An isoleucine in a surface loop marks this site on the putative fructose-6-phosphate aldolase from Treponema, and the starting nanobody approaches it with both CDR2 and CDR3. All binding effects described here come from structure prediction, as do the structures, and none from a laboratory test.

Target: MELMLDTANIDEITEGIGWLPVSGITTNPTILKRERPADFFAHLKKIKSVCKNICPLHVQVSSGRCDEMLDDAERIIRELGSDTFVKIPVTQDGLAAIKALSATGRHVTATAVYSTVQGALAMMSGANYIAVYYNRIMNIGSDPDRVIRELSGLTASSNGDCKILGASFKNTGQLVAAFVNGAESCTASCDILKSGANFGSVRDAVDAFNRDWKSMYGDKTIAKL

Starting nanobody: QVQLVESGGGLVQAGGSLRLSCAASGRTSSIYAMGWFRQAPGKEREIVGAINWKSGGTYYADSVRGRVTISRDYAQNTVYLQMNSLKPEDTAVYYCAALKRYGLLGVLKASGYDYWGQGTQVTVSS

Predicted structure:
């Protein structure tokens, strides 16, 4: 299982690397809007530096036409390096772009996947990740668990070349459901991940344990007894 | 399970170059990153650099930055460490290591790695 951070905030990435097993960073225009970077590439180079070039970036193209998507991909790779995953929305133009990028050995994340057929076509076109929009699928009255299960079954023939990436989570229940249904990878916001570890009931239990410990041994930790 | 075999070590004069190889076998699809480490006599094992297996992204320690390159042959499941402008302080046993599905902090520390090669001696004479 792989866990990615869905953010472009430098402080969130730095913090998340410190406490979570972060395997990658995903971005999109909506995430970047929160940061409003004056210099797009300078900001992403800072993220890449914080990640020591080891946690790969997934960077989304800014256009809807295949030829413009390919120009965006070339610029992203030139500025950020060939280890960057280019995120392409799965449309007719997007499928053409994925096929072209894959044919030249580029790393591609197919994004905005709502249906099994969308993901299957992207997989056949050579995408390395299929980003399934969990909560957005639910919002249109479809079954994201089934989409992930069906796509996960199809990845069995890819020899690990294609992975299902759960995305678009509103809560930790959706994140867990994506993994359980066969997503090998998930990306989530830092707020979602923190909510999984910072329940009030857990804090109350830990505070009670700490009071009981202090009642016996004061401020001495076990290591300092 | 993953097996790692280093090769290419030896004696080289200061200013020279050497290329180390690490052949990986077994369940290589589970590898997240490959690391190169070195251990000089009486010192702790230290990172030289690492490569993300899928993306090809590379990290280099400050002590070797600009003098080493890590690359991979994906088809051969082999990682290379090209070392240039070698100095006597580069003398050490060099180890290849593999890390399964772990985050950035695991990649930078020897304790994060699951599988290790036997090591290959590099000696740089003055």

Numbering is sequential along each chain rather than an antibody scheme. That isoleucine is target Ile54. Binder Tyr59, Leu104 and Val107 rest on it, and binder Asn52 hydrogen-bonds to its backbone. Every swap is in the binder, and each step is compared with the parent, the best design so far.

The first step is Asn52Met + Tyr59Arg + Gly103Leu. Asn52 bonds to target Ile54, Tyr59 lies against target Lys52 and Ile54, and Gly103 grazes target Pro21 and Val22. Predicted binding is much weaker, with no reliable pose. Methionine cannot replace the amide's hydrogen bond, and arginine may be repelled by target Lys52. The starting design stays.

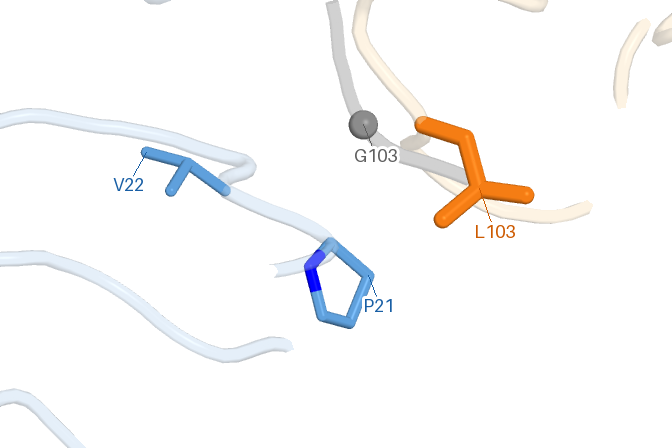
Gly103Leu overlaid on the parent's pose by target Pro21 and Val22, with old side chains gray, new ones orange and target residues blue. Only one of the repeated predictions is pictured each time, with dashes for its possible hydrogen bonds; a bond that most other predictions lack is treated as absent in the text.

Next comes Lys54Arg + Ser55Ala in CDR2. Lys54 leans on target Phe85 and bonds to the target Gly160 backbone, near the like charge of target Lys163. Ser55 touches target Pro56 and Asp83, with a backbone bond to target His107. The pair is predicted to be advantageous and becomes the parent. Arg54 hydrogen-bonds to target Tyr129 and the Asn128 and Asp161 backbones, while Ala55 adds target Phe85. Arginine's broad, donor-rich tip probably outweighs the continuing repulsion from Lys163.

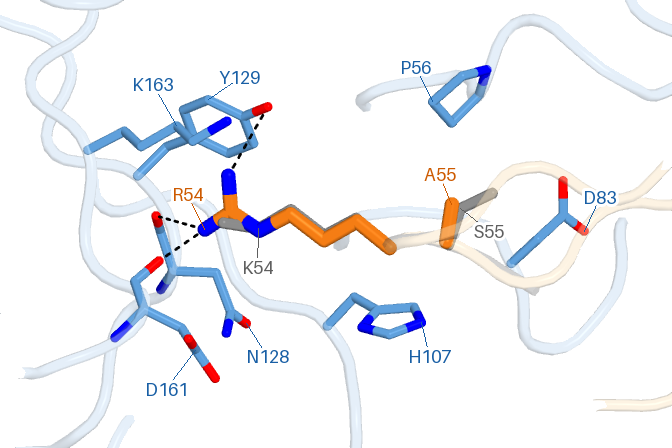
Lys54Arg + Ser55Ala with target Pro56, Asn128, Tyr129 and Asp161.

Arg54Gly + Ala55Lys revisits that arginine and the alanine against target Pro56, Asp83 and Phe85. The result is predicted to be severely damaging, and no convincing complex forms. Glycine gives up the arginine's bonds, and lysine may be too long for the alanine's place.

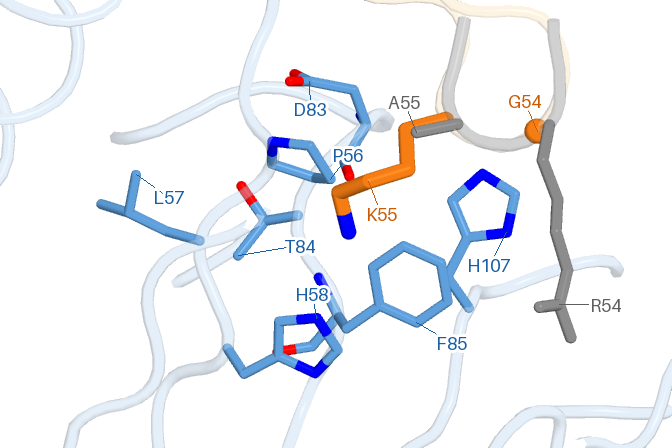
Arg54Gly + Ala55Lys overlaid on the parent's pose near target Pro56, Asp83 and Phe85.

In CDR3, Tyr102Phe + Gly103Asn + Lys109Ser alters a tyrosine on target Ser23, a glycine skimming target Pro21 and a lysine with no lasting contact. Predicted binding is stronger, and all three carry forward. Phe102 spreads over target Val22, Ser23, Ile54 and Cys55, Asn103 settles on target Pro21, and Ser109 stays free. Dropping the hydroxyl may help the ring enter this largely nonpolar patch, though no swap is tested alone.

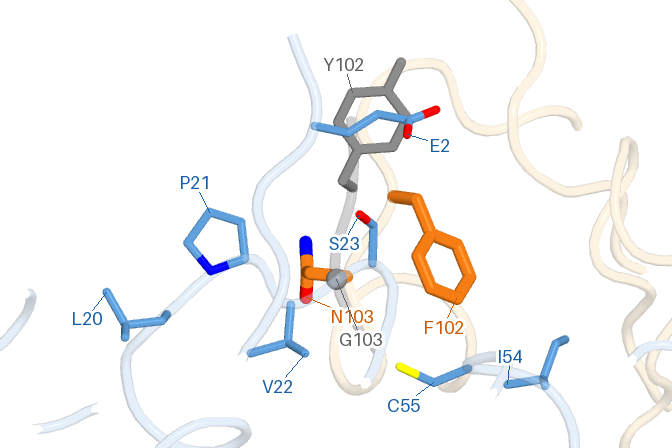
Tyr102Phe + Gly103Asn with target Pro21, Val22, Ser23, Ile54 and Cys55.

Leu105Ile + Val107Ile changes the side chains resting on target Ile17 and Ile54, respectively. Modelled binding falls sharply, leaving no dependable pose, and the parent stands. The contacts do not explain so large an effect from such mild swaps.

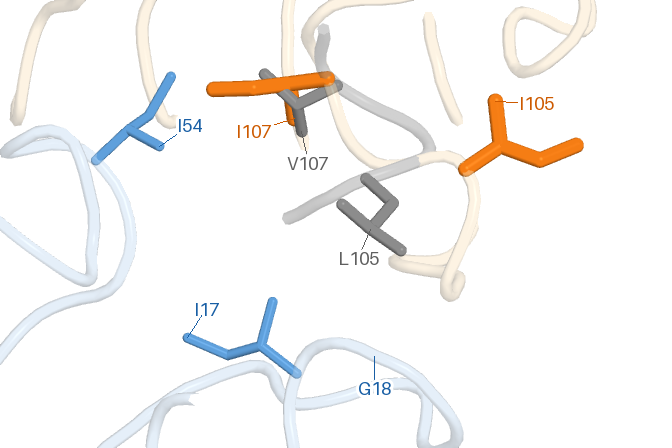
Leu105Ile + Val107Ile overlaid on the parent's pose by target Ile17, Gly18 and Ile54.

The following step is Ala50Asp + Thr58Val + Asn103Asp. Ala50 brushes target Ile54, Thr58 brushes target Lys52 and Asn53, and Asn103 sits on target Pro21. This set is predicted to be highly damaging, with the binder's placement uncertain. Carboxylates beside nonpolar residues may lose water without gaining a partner.

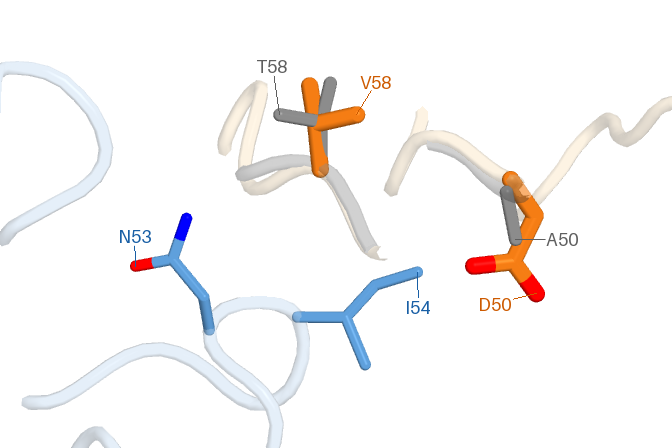
Ala50Asp + Thr58Val overlaid on the parent's pose near target Asn53 and Ile54.

Arg54Ser + Tyr59Phe + Val107Leu replaces the arginine bonded around target Tyr129, the tyrosine on target Lys52 and the valine on target Ile54. Predicted binding is weaker, so the parent is kept. Phe59 and Leu107 both contact target Ile54, but Ser54 only just reaches target His107. Losing the arginine's hydrogen bonds is the likeliest cost.

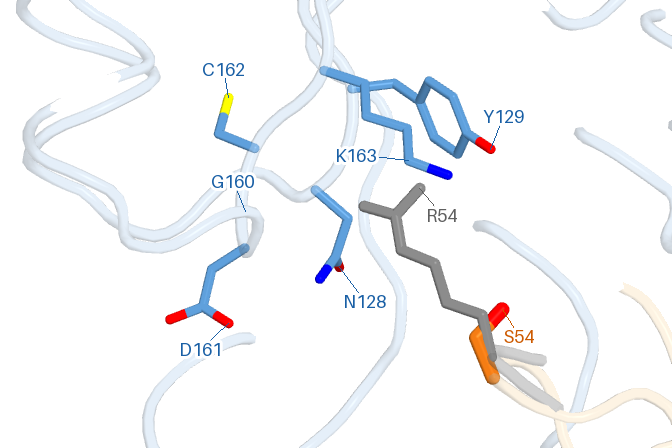
Arg54Ser with target Asn128, Tyr129, Asp161 and Lys163.

In Tyr32Asn + Arg101Gln + Gly106Ala, only the CDR1 tyrosine has a steady partner beforehand, target Glu2. Predicted binding strengthens, making this the parent. Asn32 grazes target Lys163, Gln101 grazes target Met1, and Ala106 has no regular contact. Elsewhere, binder Phe102 and Leu104 gain backbone hydrogen bonds to target Ser23 and Val22, while binder Leu105 leaves target Ile17. The benefit may be indirect, through a better seated CDR3.

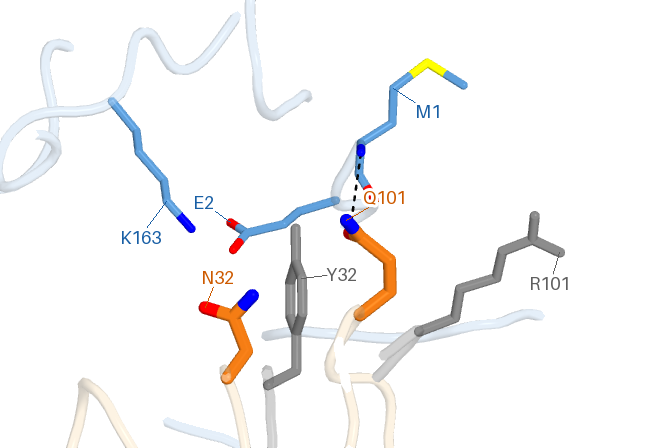
Tyr32Asn + Arg101Gln with target Met1, Glu2 and Lys163.

Tyr59Glu + Phe102Leu + Leu104Ile follows. Tyr59 covers target Lys52 and Ile54, Phe102 covers target Ser23, Ile54 and Cys55, and Leu104 meets target Ile17, Cys51 and Lys52. The combination is predicted to be damaging and is dropped. Glu59 adds a hydrogen bond to target Asn53, but both CDR3 backbone bonds vanish, and contact with target Cys55 passes from Leu102 to Ile104. Side-chain shape probably helps hold this backbone in register.

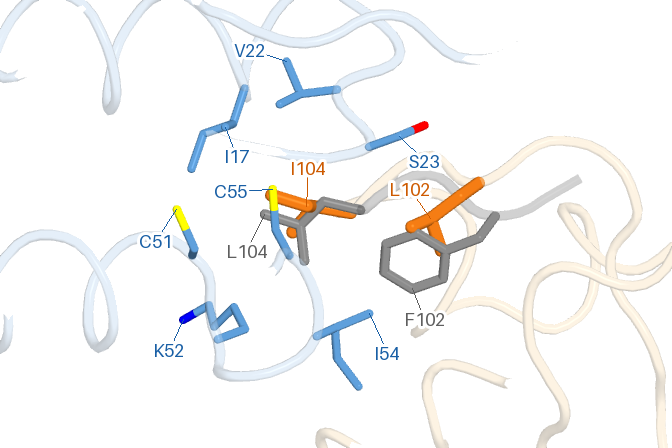
Phe102Leu + Leu104Ile with target Ile17, Val22, Ser23 and Cys55.

Asn32Lys + Ala55Ser + Gln101Pro involves light touches on target Lys163 and Met1 and, from Ala55, packing against target Pro56 and Phe85. Weaker predicted binding leaves the parent in place. Lys32 forms a salt bridge with target Glu184 but lies near the positive target Lys163. Ser55 retains the alanine's contacts, Pro101 has none that last, and binder Phe102 loses its bond to target Ser23. Repulsion, or proline distorting CDR3, could be responsible.

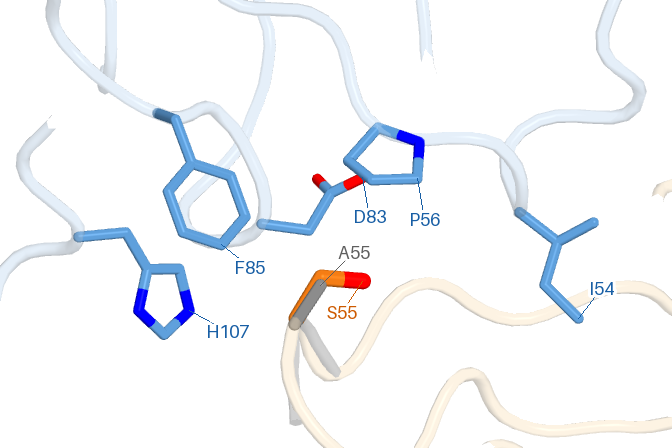
Ala55Ser with target Pro56, Asp83, Phe85 and His107.

Ala55Asn + Gln101Arg + Val107Leu changes the same alanine and glutamine, plus the valine on target Ile54. Binding is predicted to be far weaker, without a credible pose. Arg101 and Leu107 have each appeared in well-defined complexes, so suspicion falls on Asn55 crowding target Pro56 and Phe85.

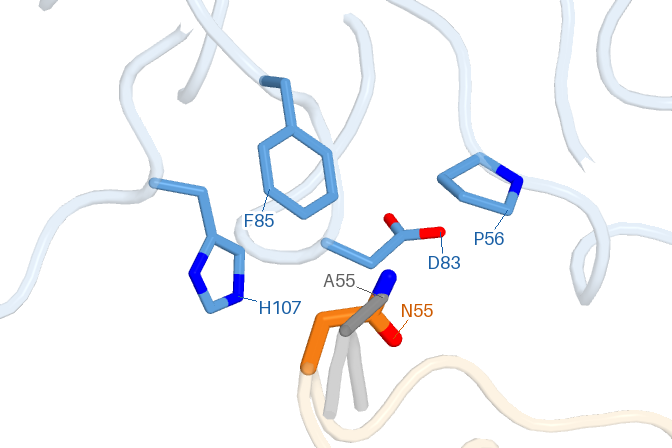
Ala55Asn overlaid on the parent's pose by target Pro56, Phe85 and His107.

Ala50Trp + Asn52Arg + Arg54Tyr replaces the alanine beside target Ile54, the asparagine bonded to its backbone and the arginine on target Tyr129. The model predicts heavy damage and cannot settle on a pose. Added bulk and lost hydrogen bonds are both plausible causes.

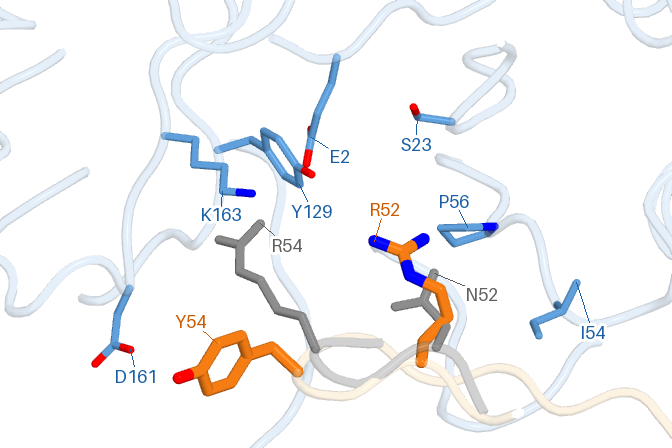
Asn52Arg + Arg54Tyr overlaid on the parent's pose near target Ile54, Tyr129 and Lys163.

With Asn103Gln + Leu108Phe, the outgoing residues rest on target Pro21 and skim target Lys52, respectively. Predicted binding is much weaker, and the docking is unresolved. Space may be short at 103, where leucine also accompanied a lost pose, but Phe108 could equally be responsible.

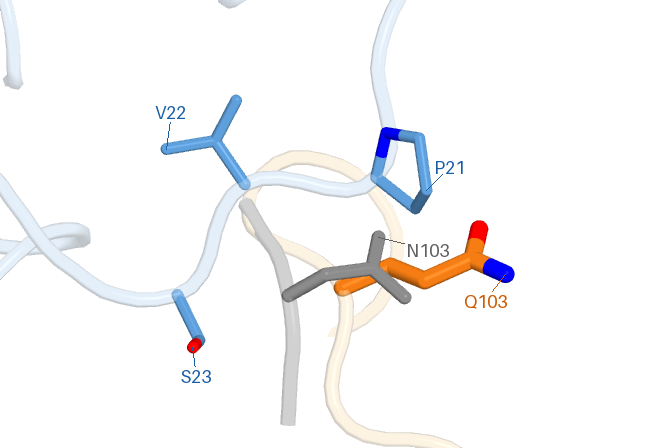
Asn103Gln overlaid on the parent's pose by target Pro21, Val22 and Ser23.

Arg54Pro + Thr58Ile + Tyr59Gln alters the arginine on target Tyr129, a threonine now paired backbone to backbone with target Asn53, and the tyrosine on target Lys52 and Ile54. This is predicted to be very damaging, and no trustworthy pose emerges. Proline cannot donate the arginine's bonds and may also bend CDR2.

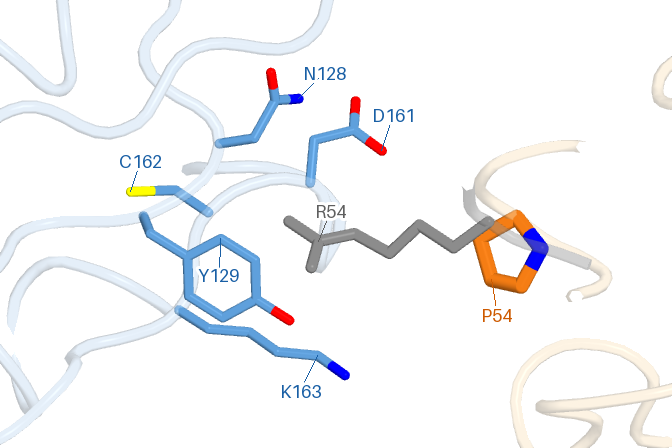
Arg54Pro overlaid on the parent's pose near target Asn128, Tyr129 and Asp161.

The best design carries Tyr32Asn + Lys54Arg + Ser55Ala + Arg101Gln + Tyr102Phe + Gly103Asn + Gly106Ala + Lys109Ser. Its interface is confidently modelled, and its predicted binding is far stronger than at the start.

Final nanobody: QVQLVESGGGLVQAGGSLRLSCAASGRTSSINAMGWFRQAPGKEREIVGAINWRAGGTYYADSVRGRVTISRDYAQNTVYLQMNSLKPEDTAVYYCAALKQFNLLAVLSASGYDYWGQGTQVTVSS

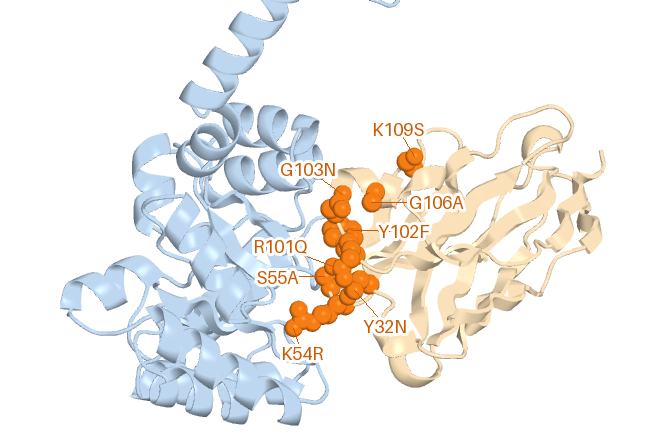
The final complex, with the target pale blue, the binder pale orange and side chains that differ from the start as orange spheres.

The predictions favor nonpolar cover around target Ile54, supplied by binder Tyr59, Phe102 and Val107, with binder Leu104 reaching target Ile17 and Cys51. They also favor hydrogen bonds to the target's exposed backbone: from the side chains of binder Asn52 and Arg54, and from the main chain at binder 58, 102 and 104. Binder 55 appears to need a small residue against target Pro56 and Phe85, and asparagine suits binder 103 over target Pro21.

The predictions disfavor removing Arg54, enlarging 50, 52 or 55, putting acids at 50 or 103, and reshaping the hydrophobic side chains at 102 to 107. Because the swaps always come in groups, these warnings apply most firmly to the combinations tried.